User: A lone tryptophan sits in a helix of my target, a bacterial DUF433 domain-containing protein. The binder is a nanobody, numbered sequentially along its chain.

Target: MSDRNIITIEPDKRAGKPCIRQMRITVYDVLAWLAAGMSHAEIVDDFPELTETDIRACLEFAADRNIL

Starting nanobody: QVQLQESGGGLVQAGGSLRLSCTTSGFTSDDNTMSWFRQAPGEEREFVGAIGPGIDRIDYADSVEGRFTISRDNAKNTFYLQMNSLKTEDTAVYYCARSEGISPRLPNEDFYDVWGQGTQVTVSS

A model of the two together, with the target as the first chain:
Amino acid sequence: MSDRNIITIEPDKRAGKPCIRQMRITVYDVLAWLAAGMSHAEIVDDFPELTETDIRACLEFAADRNIL
Amino acid sequence: QVQLQESGGGLVQAGGSLRLSCTTSGFTSDDNTMSWFRQAPGEEREFVGAIGPGIDRIDYADSVEGRFTISRDNAKNTFYLQMNSLKTEDTAVYYCARSEGISPRLPNEDFYDVWGQGTQVTVSS
Repeated sequence: MSDRNIITIEPDKRAGKPCIRQMRITVYDVLAWLAAGMSHAEIVDDFPELTETDIRACLEFAADRNIL
Repeated sequence: QVQLQESGGGLVQAGGSLRLSCTTSGFTSDDNTMSWFRQAPGEEREFVGAIGPGIDRIDYADSVEGRFTISRDNAKNTFYLQMNSLKTEDTAVYYCARSEGISPRLPNEDFYDVWGQGTQVTVSS
């Protein structure tokens, strides 16, 4: 599953925003890059520690919060 | 309301050092990218360096790398620029700026939405 604790929430990290694994990159950072027109490949080139699975987990997290 | 206030500018001889401070209010600095830019008279604003949220994304312009150090004290809501080995070409008004989040486009001034008023640094020969 793409959501095997990839997204973490810690109250003293990025003001409690959802982050990727142990990183300080938030779901919202990734969404903003995509909205600015970056492709998944460009994102991984700039942030090699990220994977396609990580980017997809961010999208799934955002989509799930809209369904409730 | 979000505000930035620079301080620590002044006159210094070439080879000297200065430390600029940027006091922040209205946001938490560990959730923001903070940057220094500078502008000499008649020139466009130039990126100096930036520090991303938390710890590990620090970027410097080539012209200052090795001489300038950016740091942050989240407990004091203060963002610093330590300038060593100053040269006359470092003379400029220095601005701090902030943006929410992390971006691969740190040198682009359009990324930053809040700016300070600037502090003058003058390096004499």

How are the candidates judged?

Expert: Every structure and outcome here is computed, not measured. Each candidate is made from the best design so far, the template, and compared with it.

User: Is the target predicted to be bound less tightly after R105V, in the nanobody's CDR3?

Expert: The starting design has no reliable placement on the target, so its contacts are unknown. Yes, the prediction is less tightly. The variant cannot be placed either, leaving the cause open.

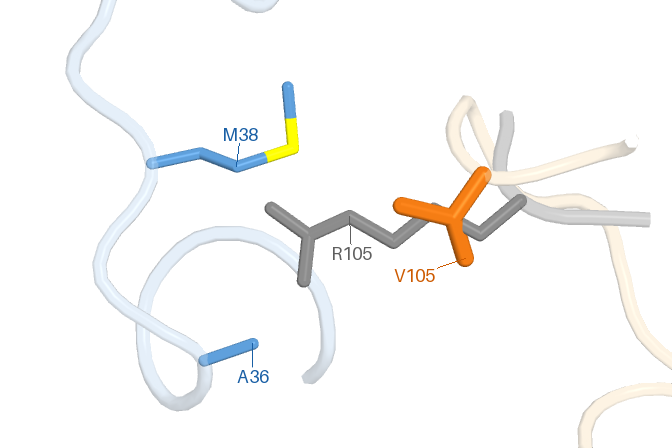
R105V is shown with target A36 and M38, the old side chain in gray, the new in orange and target residues in blue. Throughout, dashed lines are the polar contacts of just the one model drawn; the text counts only contacts that most of the models share.

User: Up, down or flat: how does G101M, also in CDR3, affect binding?

Expert: Flat, as modelled. The placement stays uncertain, and the template keeps its glycine.

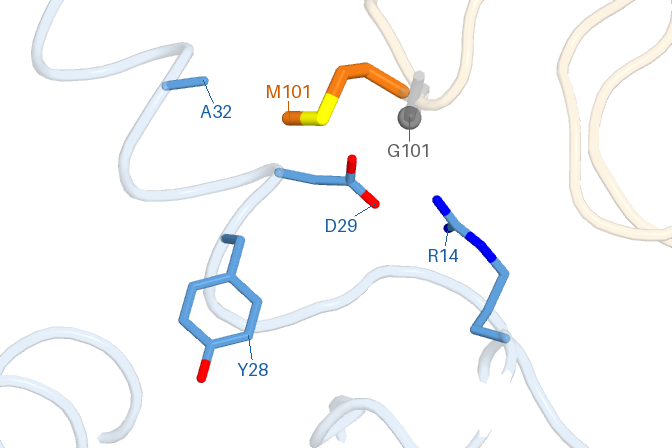
G101M is shown with target R14, Y28, D29 and A32.

User: True or false: R57W/I102N, in CDR2 and CDR3, binds less tightly than the template.

Expert: True, by prediction. No dependable complex emerges, and neither change can be blamed alone.

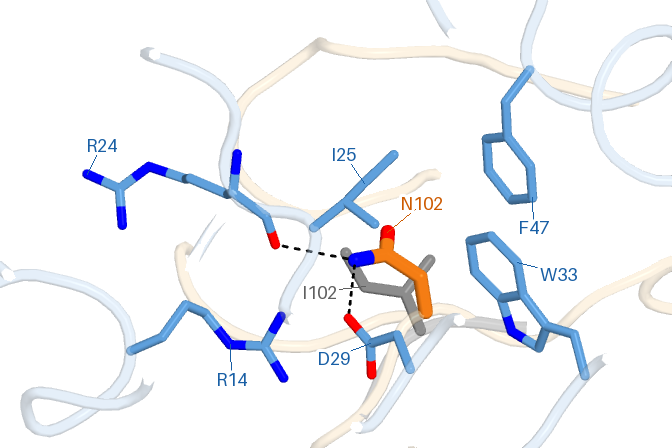
I102N is shown with target R14, R24, I25, D29, W33 and F47.

User: Characterise the effect of the CDR3 pair G101H/P104I.

Expert: Unfavourable: predicted binding suffers, with no trustworthy contacts to explain why.

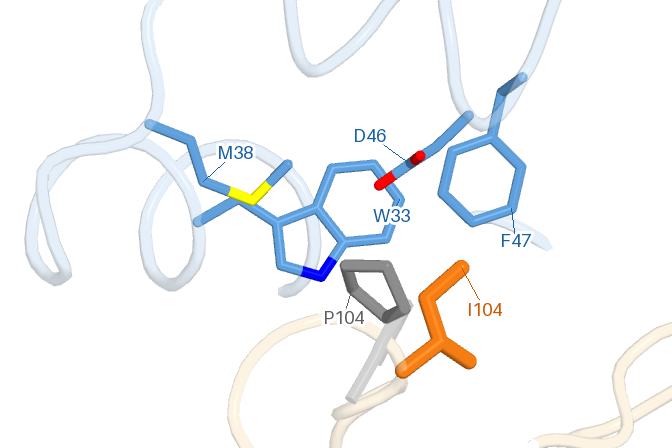
P104I is shown with target W33, M38, D46 and F47.

User: What's the verdict on P104Y?

Expert: Unfavourable: weaker binding is expected. Proline may help shape the loop, though the binding geometry remains unsettled.

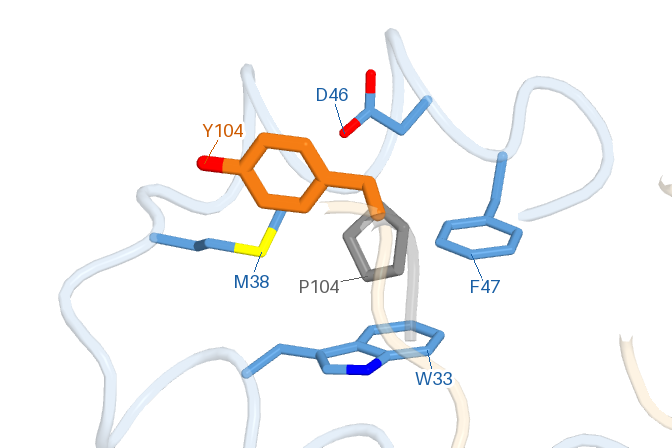
P104Y is shown with target W33, M38, D46 and F47.

User: Will the target be bound less tightly after G101P?

Expert: Yes, less tightly in the prediction, which again offers no clear arrangement to interpret.

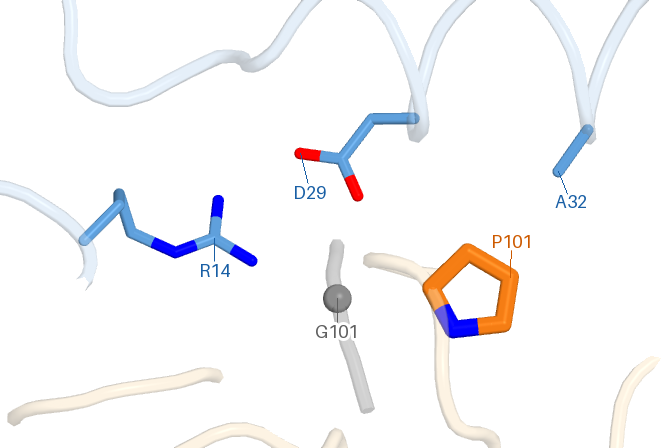
G101P is shown with target R14, D29 and A32.

User: Up, down or flat for P104F?

Expert: Predicted binding goes down, as with tyrosine. The contacts are still unclear, and the starting design remains the template.

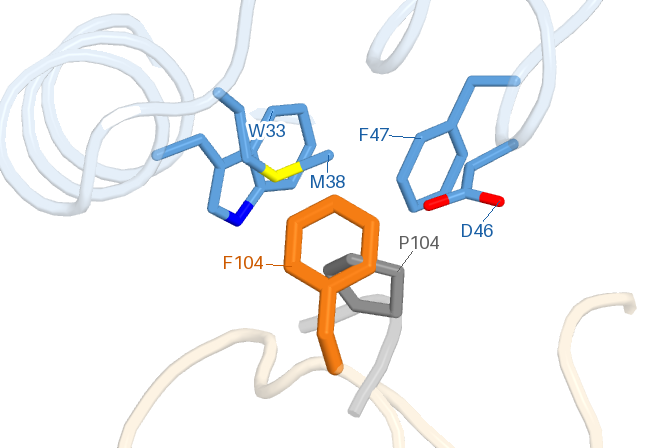
P104F is shown with target W33, M38, D46 and F47.

User: True or false: E100P, in CDR3, weakens binding.

Expert: False; it is predicted to bind more tightly and becomes the template. The nanobody can now be placed, yet P100 makes no consistent target contact. Proline may restrain the loop usefully, or losing a negative charge may suit this acidic target.

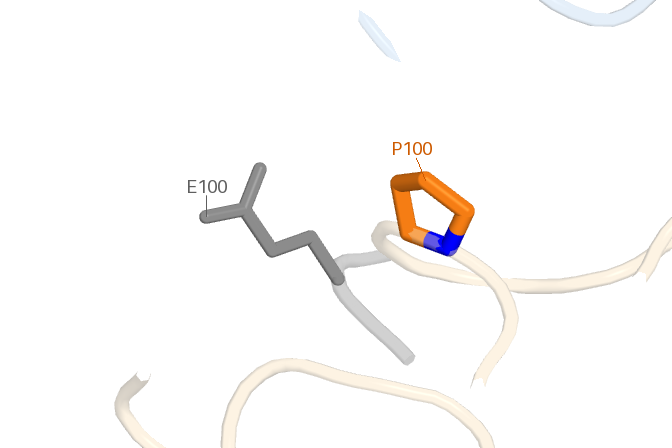
E100P is shown with no target residue close enough to draw.

User: In this template, G101 only grazes target R14 and D29. How would you characterise G101I?

Expert: Strongly favourable: predicted binding improves greatly, and the change is kept. I101 rests against target D29 and A32. Elsewhere, binder R57 gains a salt bridge to target D46, and the backbones of binder P100 and R105 hydrogen-bond to target R14 and D46, respectively. Binder P104 loses its packing against target F47.

The branched side chain plausibly adds packing and settles the loop. Methionine's flat result comes from an earlier template, so the two are not directly comparable.

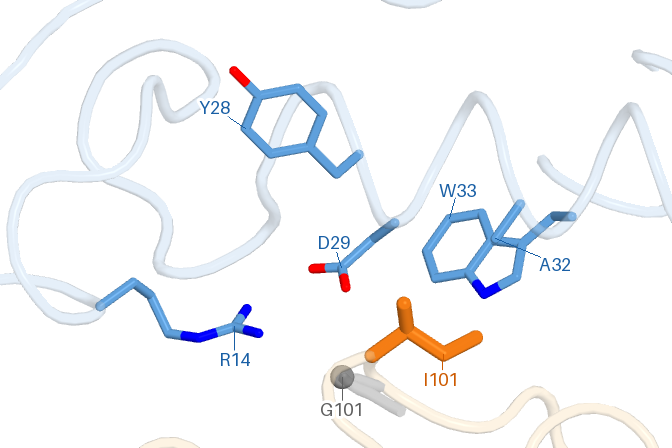
G101I is shown with target R14, Y28, D29, A32 and W33.

User: G54 in CDR2 brushes target R24, and N108 in CDR3 brushes target A36. What's the verdict on G54A/N108R?

Expert: Unfavourable: modelled binding is weaker, so the pair is dropped. A54 has no stable contact, while R108 hydrogen-bonds to the backbone of target A36. Binder R57 loses its salt bridge to target D46, and binder F111 its packing on target A32. Those losses may outweigh the new bond, but this candidate cannot separate the two changes.

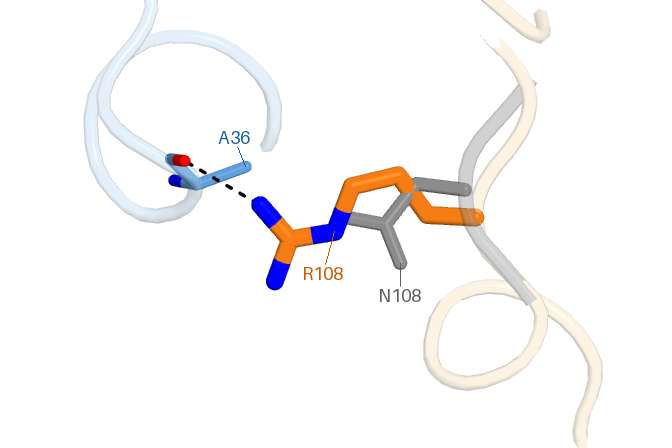
N108R is shown with target A36.

User: Binder P104 now lies against target W33 and M38. Will P104F loosen binding on this template?

Expert: Yes, looser binding is predicted, and proline stays. F104 only skims target F47. Binder D30 and P53 gain polar contacts with target R24, and binder D31 with target A15. However, binder I101 and F111 lose their packing on target D29 and A32, respectively, and binder R105 loses its backbone bond to target D46. The larger, unconstrained residue probably disturbs how CDR3 sits.

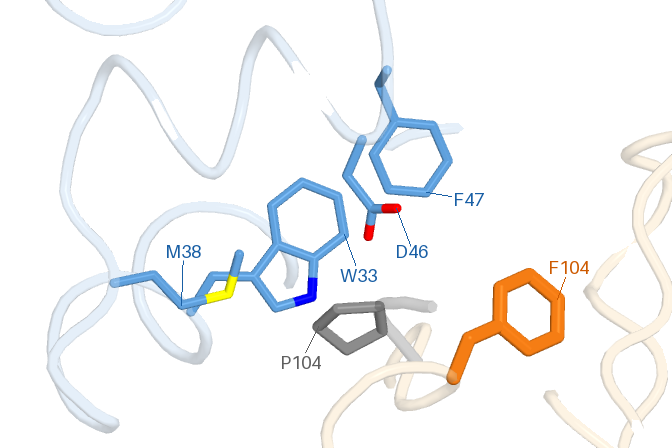
P104F is shown with target W33, M38, D46 and F47.

User: G52 in CDR2 has no lasting target contact, and S103 in CDR3 lightly touches target F47. Up, down or flat for G52L/S103T?

Expert: Up, as computed, and both changes enter the template. L52 still has no regular partner, T103 lightly touches target W33 and F47, and binder P53 stops packing against target R14. These contacts don't explain the gain, and the credit belongs to the pair.

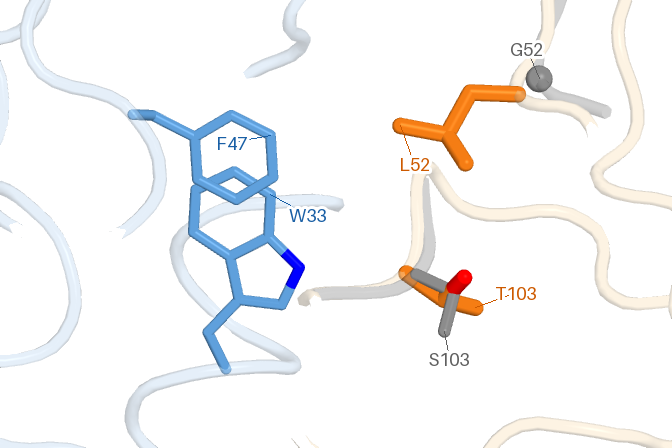
S103T and G52L are shown with target W33 and F47.

User: Binder I102 nestles among target R14, I25, D29, W33 and F47, its backbone hydrogen-bonded to D29 and W33. True or false: I102Q binds less tightly.

Expert: True, far less tightly by prediction, so isoleucine stays. Q102 keeps the backbone bonds and adds a hydrogen bond to the backbone of target R24, but packs only against target D29. New polar links from binder D31 to target K17 and binder G54 to target R24 don't compensate. A polar amide likely suits this largely hydrophobic pocket poorly.

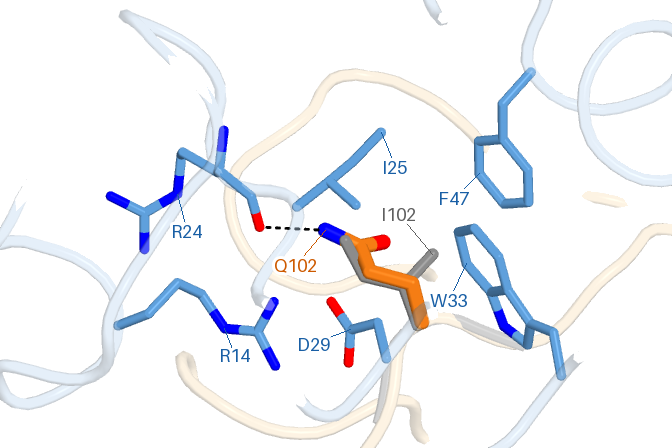
I102Q is shown with target R14, R24, I25, D29, W33 and F47.

User: Characterise I102V, in that same pocket.

Expert: Neutral: predicted binding is about the same, and the template keeps I102. Valine retains the backbone bonds and the packing against target D29, W33 and F47, though not R14 or I25. The backbone of binder D31 gains a hydrogen bond to target R14. Set beside glutamine, this suggests that nonpolar contact with the aromatic rings matters most.

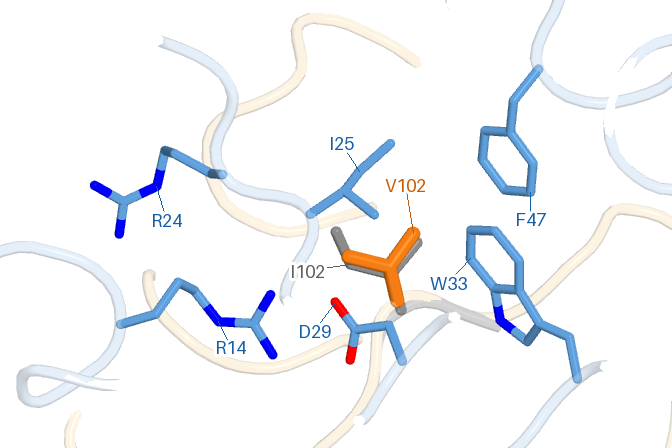
I102V is shown with target R14, R24, I25, D29, W33 and F47.

User: Binder R57 forms a salt bridge with target D46, hydrogen-bonds to its backbone and leans on target F47. What's the verdict on R57T?

Expert: Unfavourable: weaker binding is expected, so arginine stays. T57 makes no persistent contact. Binder P100 loses its bond to target R14 and binder F111 its packing on target A32, although binder D31 and P53 gain contacts with target K17 and R14, respectively. Threonine presumably lacks the reach and charge to engage target D46.

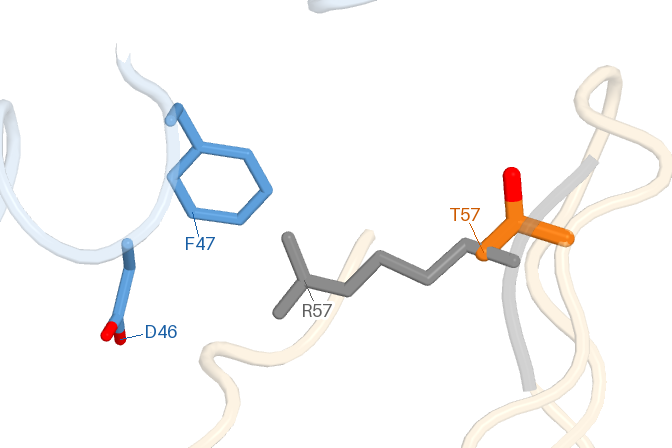
R57T is shown with target D46 and F47.

User: Binder G54 still just brushes target R24. Will the target be bound less tightly after G54A alone?

Expert: No, more tightly in the prediction, and the change is kept. A54 packs against target R14 and its backbone hydrogen-bonds to target R24, while binder P100 loses its backbone bond to target R14. The methyl group may help seat CDR2. This casts suspicion on N108R in the earlier pair, although the template differs too.

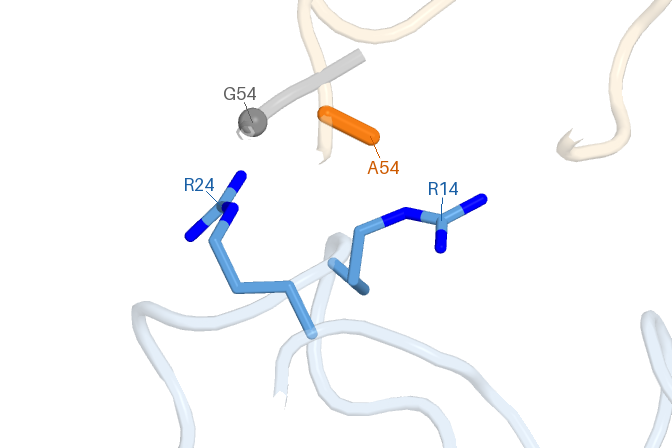
G54A is shown with target R14 and R24.

User: Which design comes out best overall?

Expert: The one carrying G52L/G54A/E100P/G101I/S103T. It is predicted to bind far better than the start, with a confidently modelled interface.

Its sequence: QVQLQESGGGLVQAGGSLRLSCTTSGFTSDDNTMSWFRQAPGEEREFVGAILPAIDRIDYADSVEGRFTISRDNAKNTFYLQMNSLKTEDTAVYYCARSPIITPRLPNEDFYDVWGQGTQVTVSS

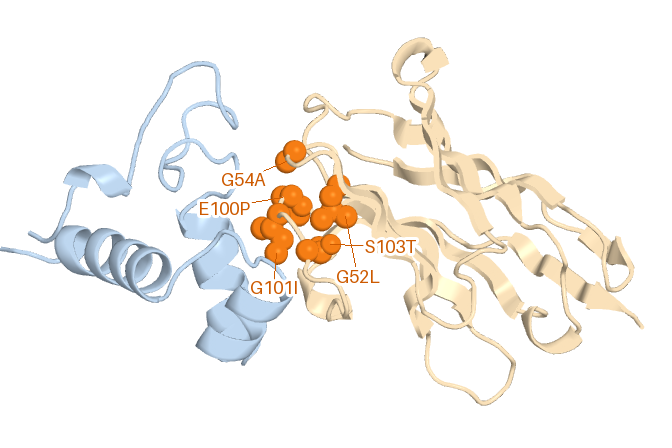
The whole final complex is shown with the target pale blue, the binder pale orange and side chains that differ from the start as orange spheres.

User: What does this target want from a binder?

Expert: The predictions favour a hydrophobic CDR3 over the helix bearing target W33. Binder position 102 is central and wants isoleucine or valine against target W33 and F47, with its backbone bonded to target D29 and W33. Around it, binder I101 covers target A32, binder P104 meets target M38, and binder F111 lies on target W33 and A36. Proline at binder position 100 and the L52/T103 pair are also favoured, for less clear reasons.

Complementary charges flank that core. Binder R57 and R105 form salt bridges with target D46, while binder D31 pairs with target R14 and R24, which the small binder A54 also contacts.

The predictions argue against a polar side chain at binder position 102, an aromatic ring at 104, and giving up the arginine at 57 or 105. Extra hydrogen bonds are not expected to make up for losing the central packing.